Scientist: The target is a bacterial HEPN domain-containing protein, and the site is a mostly helical surface that mixes hydrocarbon and aromatic side chains with charges of both signs. How does a nanobody cover the greasy parts while satisfying the polar ones?

The target sequence is: MIKPDNLLSTAKEFSLDENEVILRESIKLSYYYVYHTVYLLLNEKNINCNDQKMGSHEQLIGRVKSINDKEGRKLGDILRRLRNRRVNACYSLDKNNFTKQLASQHILECEKYIERFSNLIK

The starting nanobody is: QVQLVETGGGLVQPGGSLRLSCTASGFTSDIDTATWYRQAPGKQRELVAVIRFDRNSTNYTDSVRGRFTISRDNTKNMVYLQMNSLKPEDTAVYYCNVGASTSWGQGTQVTVSS

In silico complex, binder last:
Amino acid sequence: MIKPDNLLSTAKEFSLDENEVILRESIKLSYYYVYHTVYLLLNEKNINCNDQKMGSHEQLIGRVKSINDKEGRKLGDILRRLRNRRVNACYSLDKNNFTKQLASQHILECEKYIERFSNLIK
Amino acid sequence: QVQLVETGGGLVQPGGSLRLSCTASGFTSDIDTATWYRQAPGKQRELVAVIRFDRNSTNYTDSVRGRFTISRDNTKNMVYLQMNSLKPEDTAVYYCNVGASTSWGQGTQVTVSS
């Protein structure tokens, strides 16, 4: 079983590295901290999505947006933005602008996201 | 946690070929990309190839484009790197990374030498 706190703590450790590859991994793990935290909380509240043709990340975004609330739509849009940043970190091999500053900012955004999401579904 | 095992490395002559395998186990339902990296002695770890599962698309660094092919087995959590036309500068330890792995595998050594 994945423990999201281990993802976050490792992302923080990696964000201090000078190696761009490790900084990309920090951004990846920060996003996965959000992914799994949201996934577990949605499951605890029995908030499900039955569109099996969507990939797991798109399903998660859809589940967040399906919370019938203006805040749910905003948090779904933010989750998509966090995922896109992670996809860029993994896929954009010809870019070299993944810095400590970007990794640190991404971690803070992920932590704030979880605070907001937790308040939405309390 | 995801556990990663890289295999398939070895000693090969210039111009030769090798096929690397990456086996992922543990919690794997969130995997939507896989990446191969390499680290040569005295150098920083660098990206080599990535595959995006949801679009079945790949990308490569310029130094390996046309020579290396990343692929996966849709029915298993296995990812491959086919390496053709190997050169001495391809000598490195090769690592894969998938999903929410918090640690690197041991990697697999590729040595290209006459």
């Amino acid at each position: 079983m994945i423990k999201p706190d281990n993802l976050l703590s490792t992302a923080k450790e990696f964000s201090l590295d000078e190696n761009e590859v490790i900084l990309r991994e920090s951004i990846k793990l920060s996003y996965y901290y959000v992914y799994h935290t949201v996934y577990l909380l949605l499951n605890e509240k029995n908030i499900n999505c039955n569109d099996q043709k969507m990939g797991s990340h798109e399903q998660l975004i859809g589940r967040v947006k399906s919370i019938n609330d203006k805040e749910g739509r905003k948090l779904g849009d933010i989750l998509r933005r966090l995922r896109n940043r992670r996809v860029n970190a993994c896929y954009s091999l010809d870019k070299n602008n993944f810095t400590k500053q970007l990794a640190s900012q991404h971690i803070l955004e992920c932590e704030k996201y979880i605070e907001r999401f937790s308040n939405l579904i309390k | 946690q995801v556990q990663l095992v890289e295999t398939g490395g070895g000693l090969v002559q210039p111009g030769g070929s090798l096929r690397l395998s990456c086996t992922a186990s543990g919690f794997t339902s969130d995997i939507d990309t896989a990446t191969w990296y390499r680290q040569a002695p005295g150098k920083q770890r660098e990206l080599v190839a990535v595959i995006r599962f949801d679009r079945n698309s790949t990308n490569y660094t310029d130094s390996v484009r046309g020579r290396f092919t990343i692929s996966r087995d849709n029915t298993k959590n296995m990812v491959y790197l086919q390496m053709n036309s190997l050169k001495p500068e391809d000598t490195a330890v090769y690592y894969c990374n998938v999903g929410a792995s918090t640690s690197w595998g041991q990697g697999t050594q590729v040595t290209v030498s006459s």

Colleague: We can compare mutants, each against the baseline, meaning the best design so far. Structures and outcomes here are all computed, with binding judged from modelled interfaces and never measured. Numbering runs sequentially along each chain, without an antibody scheme.

Scientist: Take the binder's S29→F, in CDR1. The serine only grazes target S56.

Colleague: The modelled interface is about as good as before, so the baseline stays. The ring reaches target I2 and H36, but binder F27 loses H36 and binder D30 packs less against target Y32 and Y35. The gains and losses may cancel.

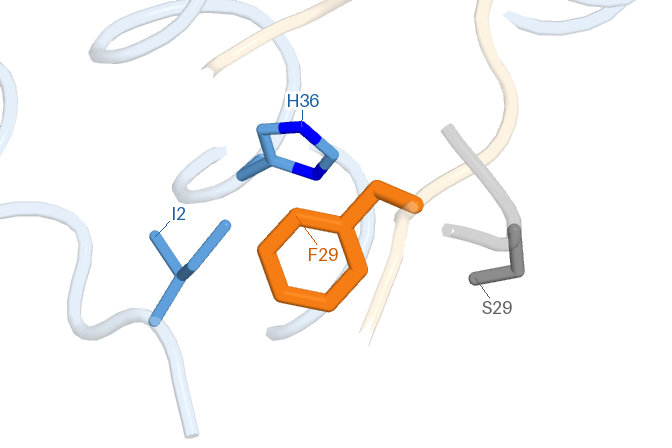
S29→F beside target I2 and H36, with the old binder overlaid on the new pose, the old side chain gray, the new one orange and target residues blue. The close-ups each come from a single predicted structure, whose polar contacts are dashed; the text counts only contacts that most of the models share.

Scientist: And S29→G, removing that side chain?

Colleague: It is a poorer predicted binder. Glycine makes no lasting contact. Binder D30 gains a hydrogen bond to target S56 but loses target Y32, and binder F27 leaves target H36. Since serine and phenylalanine both serve, glycine's flexibility may be unsettling the loop.

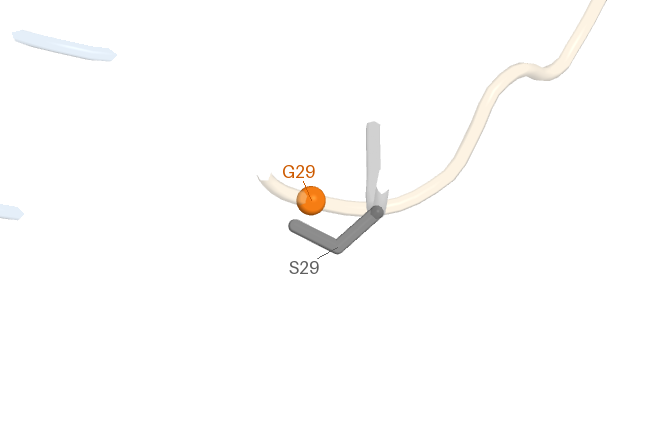
S29→G, with no target residue near enough to draw.

Scientist: What about D32→Y in CDR1? The aspartate forms salt bridges with target R83 and R86 and hydrogen bonds with target Y32 and H57.

Colleague: That is predicted to destabilize the complex, and no reliable pose emerges. Tyrosine is larger and uncharged, so it probably cannot replace a carboxylate beside these arginines.

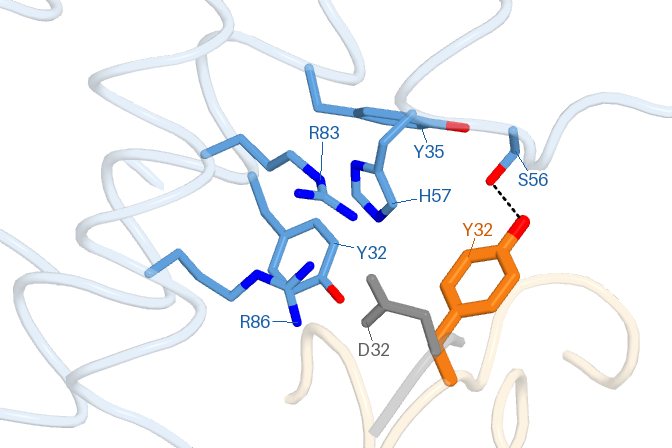
D32→Y near target Y32, H57, R83 and R86.

Scientist: G26→L changes a CDR1 residue with no consistent target contact.

Colleague: It outperforms in silico and becomes the baseline. The leucine has no consistent contact either, and binder F27 loses target H36, so the contacts don't explain the gain. Replacing glycine might restrain the loop.

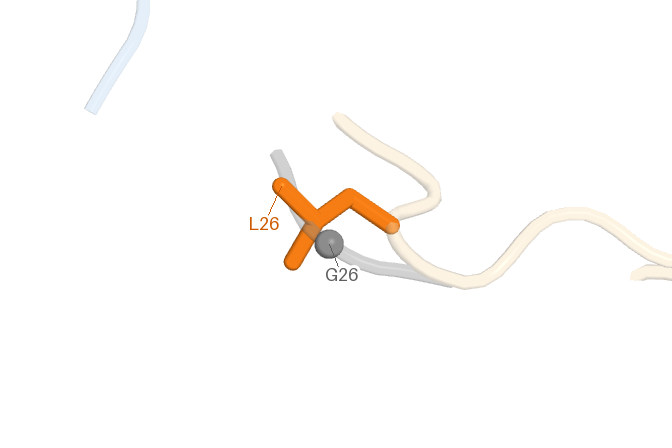
G26→L, with no target residue within drawing range.

Scientist: How does T33→R fare? This CDR1 threonine lightly brushes target R86 and C90.

Colleague: The modelled interface deteriorates sharply, leaving the binder's placement uncertain. A long cationic side chain next to target R86 plausibly brings both crowding and repulsion.

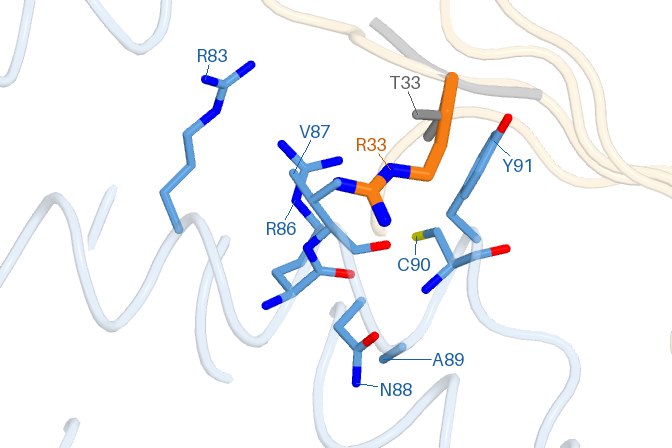
T33→R overlaid on the baseline pose, near target R83, R86, V87 and C90.

Scientist: Consider D30→S + T35→N, both in CDR1. D30 rests against target Y32 and Y35, and its backbone hydrogen bonds to target Y32 and H57. T35 has no regular partner.

Colleague: The pair is predicted to stabilize the complex and is carried forward. S30 keeps those backbone bonds and adds one to target S56, while N35 hydrogen bonds to the backbone of target C90. Binder T33 settles against C90 too, though binder L47 loses target R24. Better hydrogen bonding is a likely reason, but neither mutation can be credited alone.

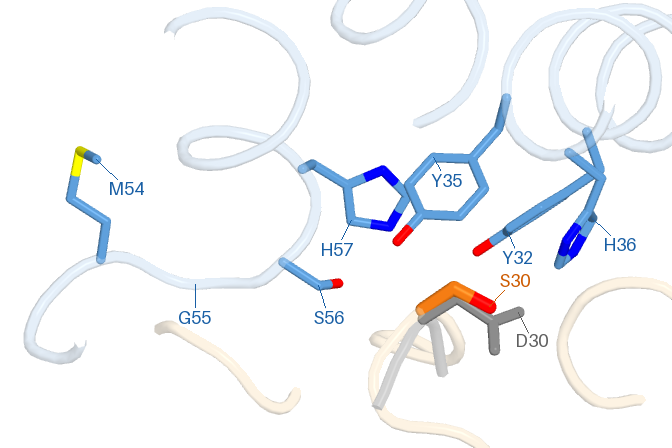
D30→S, one mutation of the pair, near target Y32, Y35, S56 and H57.

Scientist: What of D54→L + T102→S? D54 in CDR2 forms a salt bridge with target R83, and T102 in CDR3 lies against target L7 and T10.

Colleague: This mutant is a much poorer predicted binder, with no trustworthy pose. Leucine gives up the charge pairing, and serine lacks threonine's methyl group for packing. Either or both could be responsible.

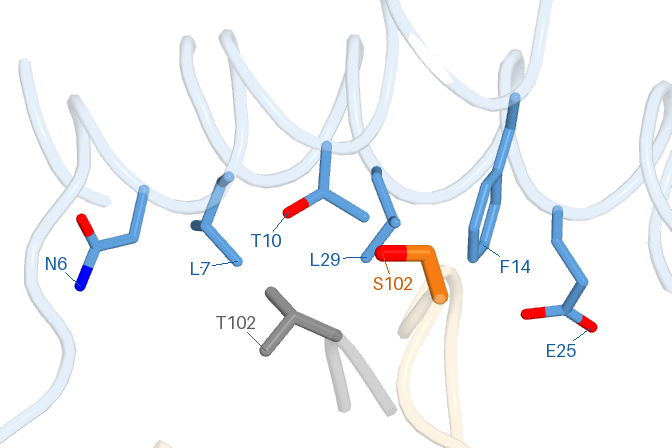
T102→S, one mutation of the pair, overlaid on the baseline pose near target L7, T10 and L29.

Scientist: A100→F is in CDR3, where the alanine touches target L7 and Y32.

Colleague: The modelled interface improves, and this becomes the baseline. The ring keeps both partners and extends to target I2 and H36. It seems to fill a largely hydrophobic patch that a methyl group leaves exposed, outweighing the packing lost between binder D32 and target H57, and between binder R52 and target V87.

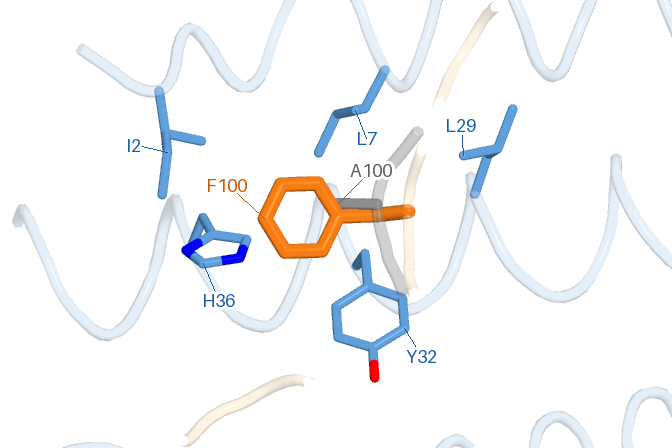
A100→F among target I2, L7, L29, Y32 and H36.

Scientist: And T102→I? In this baseline the threonine contacts target L7, T10 and L29.

Colleague: Predicted binding is essentially unchanged, so threonine stays. Isoleucine meets the same residues, while binder S57 loses its hydrogen bond to target Y91. Either branched side chain apparently covers this spot adequately.

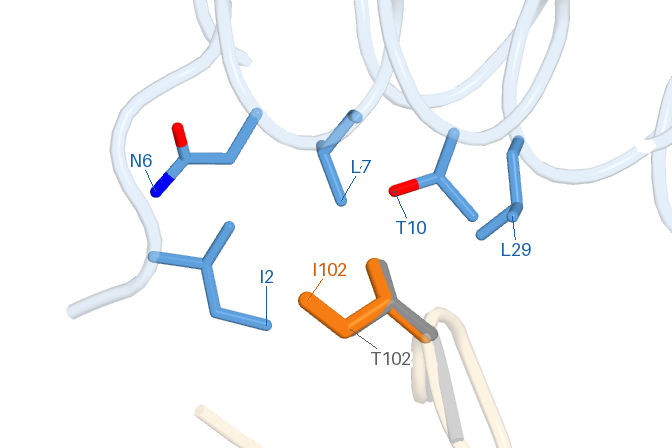
T102→I beside target L7, T10 and L29.

Scientist: I31→P alters a CDR1 residue that has only glancing contact with target Y32.

Colleague: It is expected to hurt badly, and the pose becomes unreliable. So slight a contact hardly explains that. Proline restricts the backbone and removes its amide hydrogen, which could distort the stretch carrying binder S30 and D32.

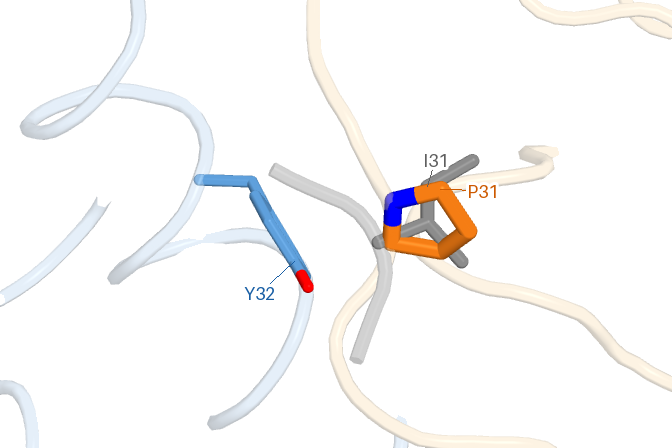
I31→P next to target Y32.

Scientist: What happens with N97→G in CDR3? The asparagine hydrogen bonds to target E25.

Colleague: The mutant performs about the same in silico and is not kept. Glycine makes no persistent contact, and the backbone of binder G99 loses its bond to target K28. Those bonds seem to add little net stability, perhaps because water can replace them.

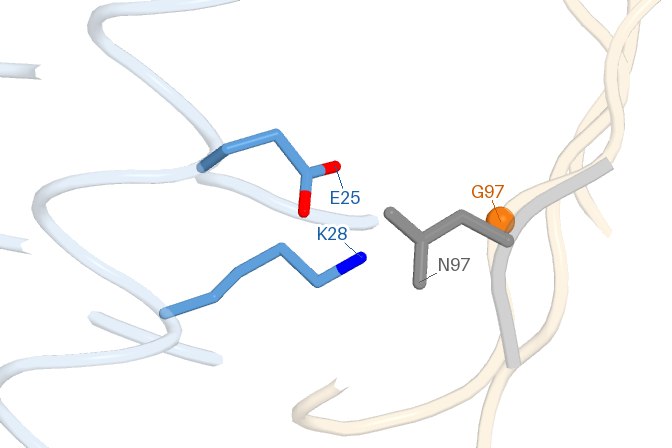
N97→G near target E25 and K28.

Scientist: And N97→R, replacing the same hydrogen-bond partner of target E25?

Colleague: That is a better predicted binder, and it takes over as the baseline. Arginine lies against E25 and forms a salt bridge with it, and binder R45 gains contact with target V21. The G99 bond is lost again, and target K28 puts a like charge nearby. Pairing with the glutamate presumably outweighs both, supplying an attraction that asparagine and glycine lack.

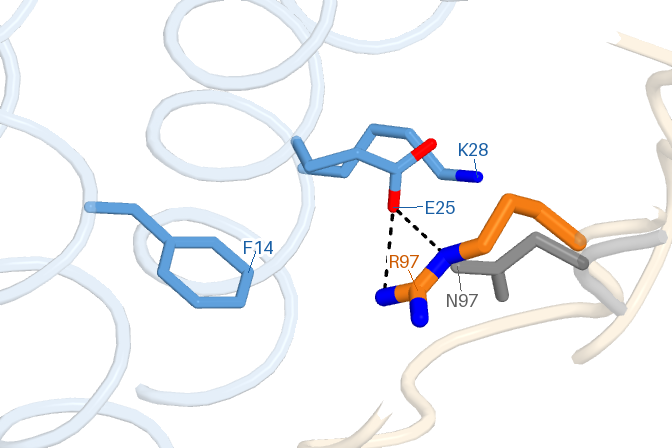
N97→R with target F14, E25 and K28.

Scientist: What does T33→R do on this baseline, where the threonine sits against target C90?

Colleague: Again it is predicted to destabilize the complex severely, with no dependable pose. The same result in two backgrounds suggests a local problem of size or charge, with target K28 and R86 nearby.

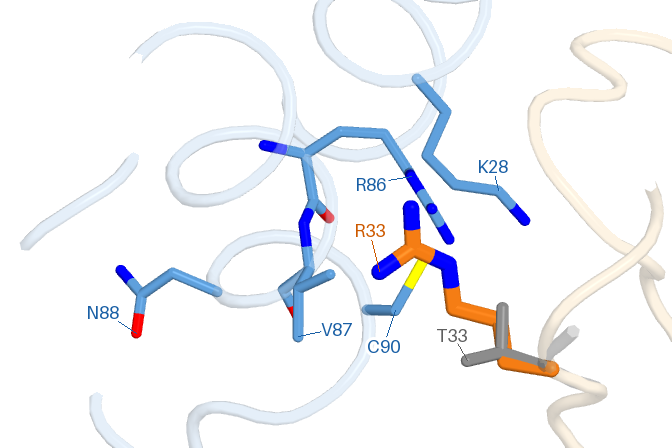
T33→R overlaid on the baseline pose, near target K28, R86, V87 and C90.

Scientist: S57→D is in CDR2. The serine hydrogen bonds to target Y91.

Colleague: The modelled interface holds roughly level, and the baseline stands. Aspartate leans against Y91 without the hydrogen bond, which suggests the bond is dispensable.

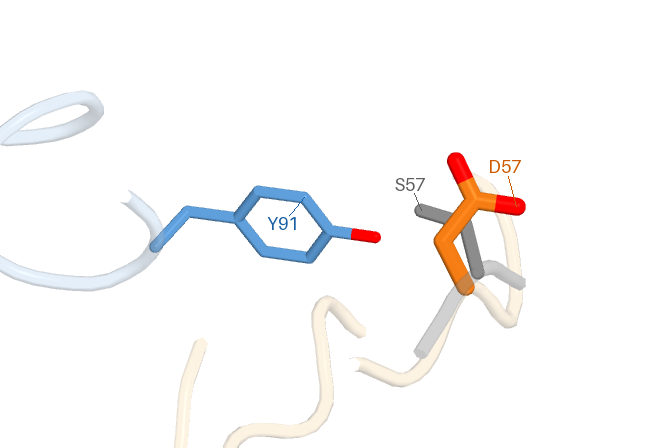
S57→D beside target Y91.

Scientist: And S57→A, which removes the hydroxyl facing target Y91?

Colleague: It is expected neither to help nor to hurt appreciably, so serine remains. Alanine only skims the tyrosine. With serine, aspartate and alanine all comparable, this side chain probably contributes little.

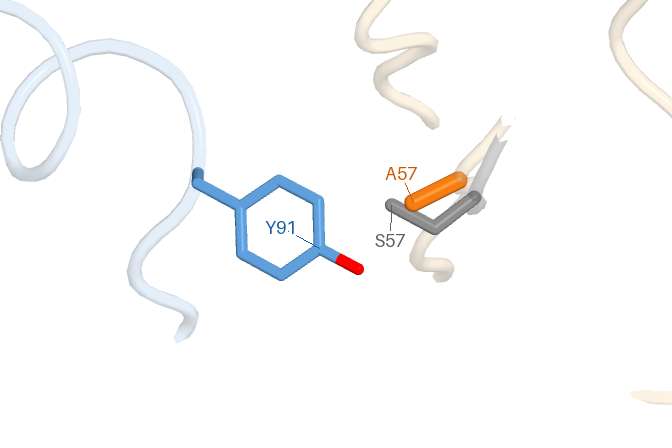
S57→A beside target Y91.

Scientist: What about F100→V? The CDR3 ring contacts target I2, L7, Y32 and H36.

Colleague: It underperforms in silico, so phenylalanine stays. Valine retains I2 and Y32 but loses L7 and H36, and binder S57 drops its bond to target Y91. Like alanine, valine appears too small to span the patch.

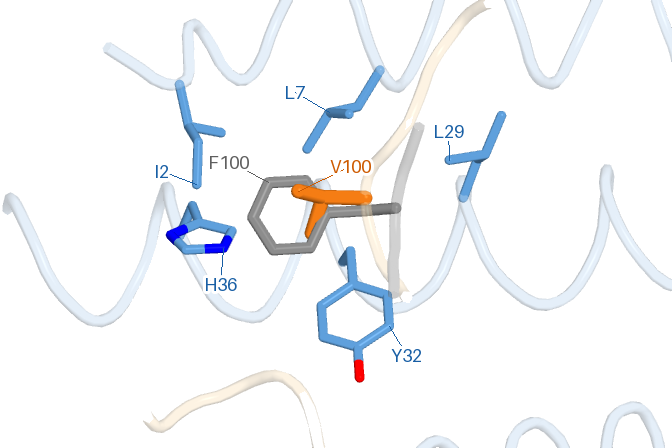
F100→V among target I2, L7, L29, Y32 and H36.

Scientist: D32→L replaces the CDR1 aspartate that forms salt bridges with target R83 and R86.

Colleague: It is a far poorer predicted binder, and its position on the target cannot be trusted. Leucine is much closer to aspartate in shape than tyrosine is, yet both hurt, pointing to the lost carboxylate as the likely cause.

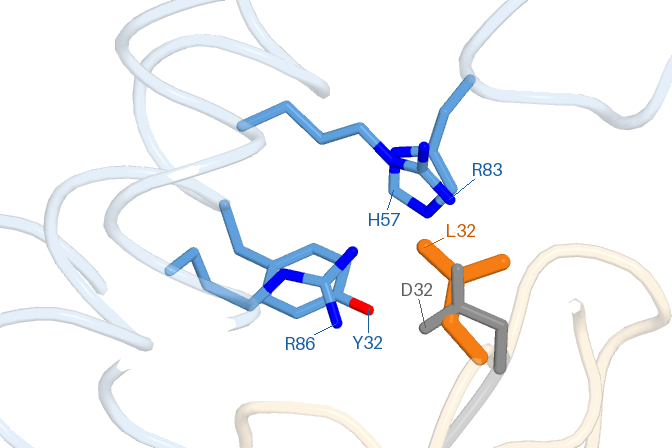
D32→L overlaid on the baseline pose, near target Y32, H57, R83 and R86.

Scientist: Which design comes out best overall?

Colleague: The one carrying G26→L + D30→S + T35→N + N97→R + A100→F. It is a far better predicted binder than the start, with a confidently modelled interface in which binder L26 now touches target I2.

Its sequence is: QVQLVETGGGLVQPGGSLRLSCTASLFTSSIDTANWYRQAPGKQRELVAVIRFDRNSTNYTDSVRGRFTISRDNTKNMVYLQMNSLKPEDTAVYYCRVGFSTSWGQGTQVTVSS

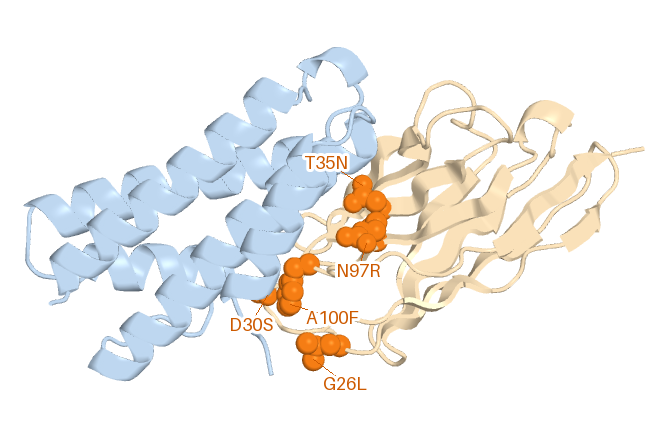
The final complex, with the target pale blue, the binder pale orange and side chains that differ from the start as orange spheres.

Scientist: So what does this target want from a binder?

Colleague: The predictions favor matched charges and a well-covered hydrophobic patch. That means aspartate at binder position 32 for target R83 and R86, arginine at 97 for target E25, and a large aromatic side chain at 100 across target I2, L7, Y32 and H36. They also favor binder S30 and N35 together, with hydrogen bonds involving backbone atoms, and leucine over glycine at 26.

Binder D54, facing target R83, is prudent to keep, though it is never changed alone. Framework residues Y37 and W104 meet target V21 and E25, and CDR2 covers target Y91, but of those contacts only position 57 is probed, and it accepts several small side chains. Position 102 takes threonine or isoleucine.

In the binder, the predictions argue against glycine at 29, proline at 31, uncharged hydrophobic replacements at 32, arginine at 33, a small side chain at 100, and combining D54→L + T102→S.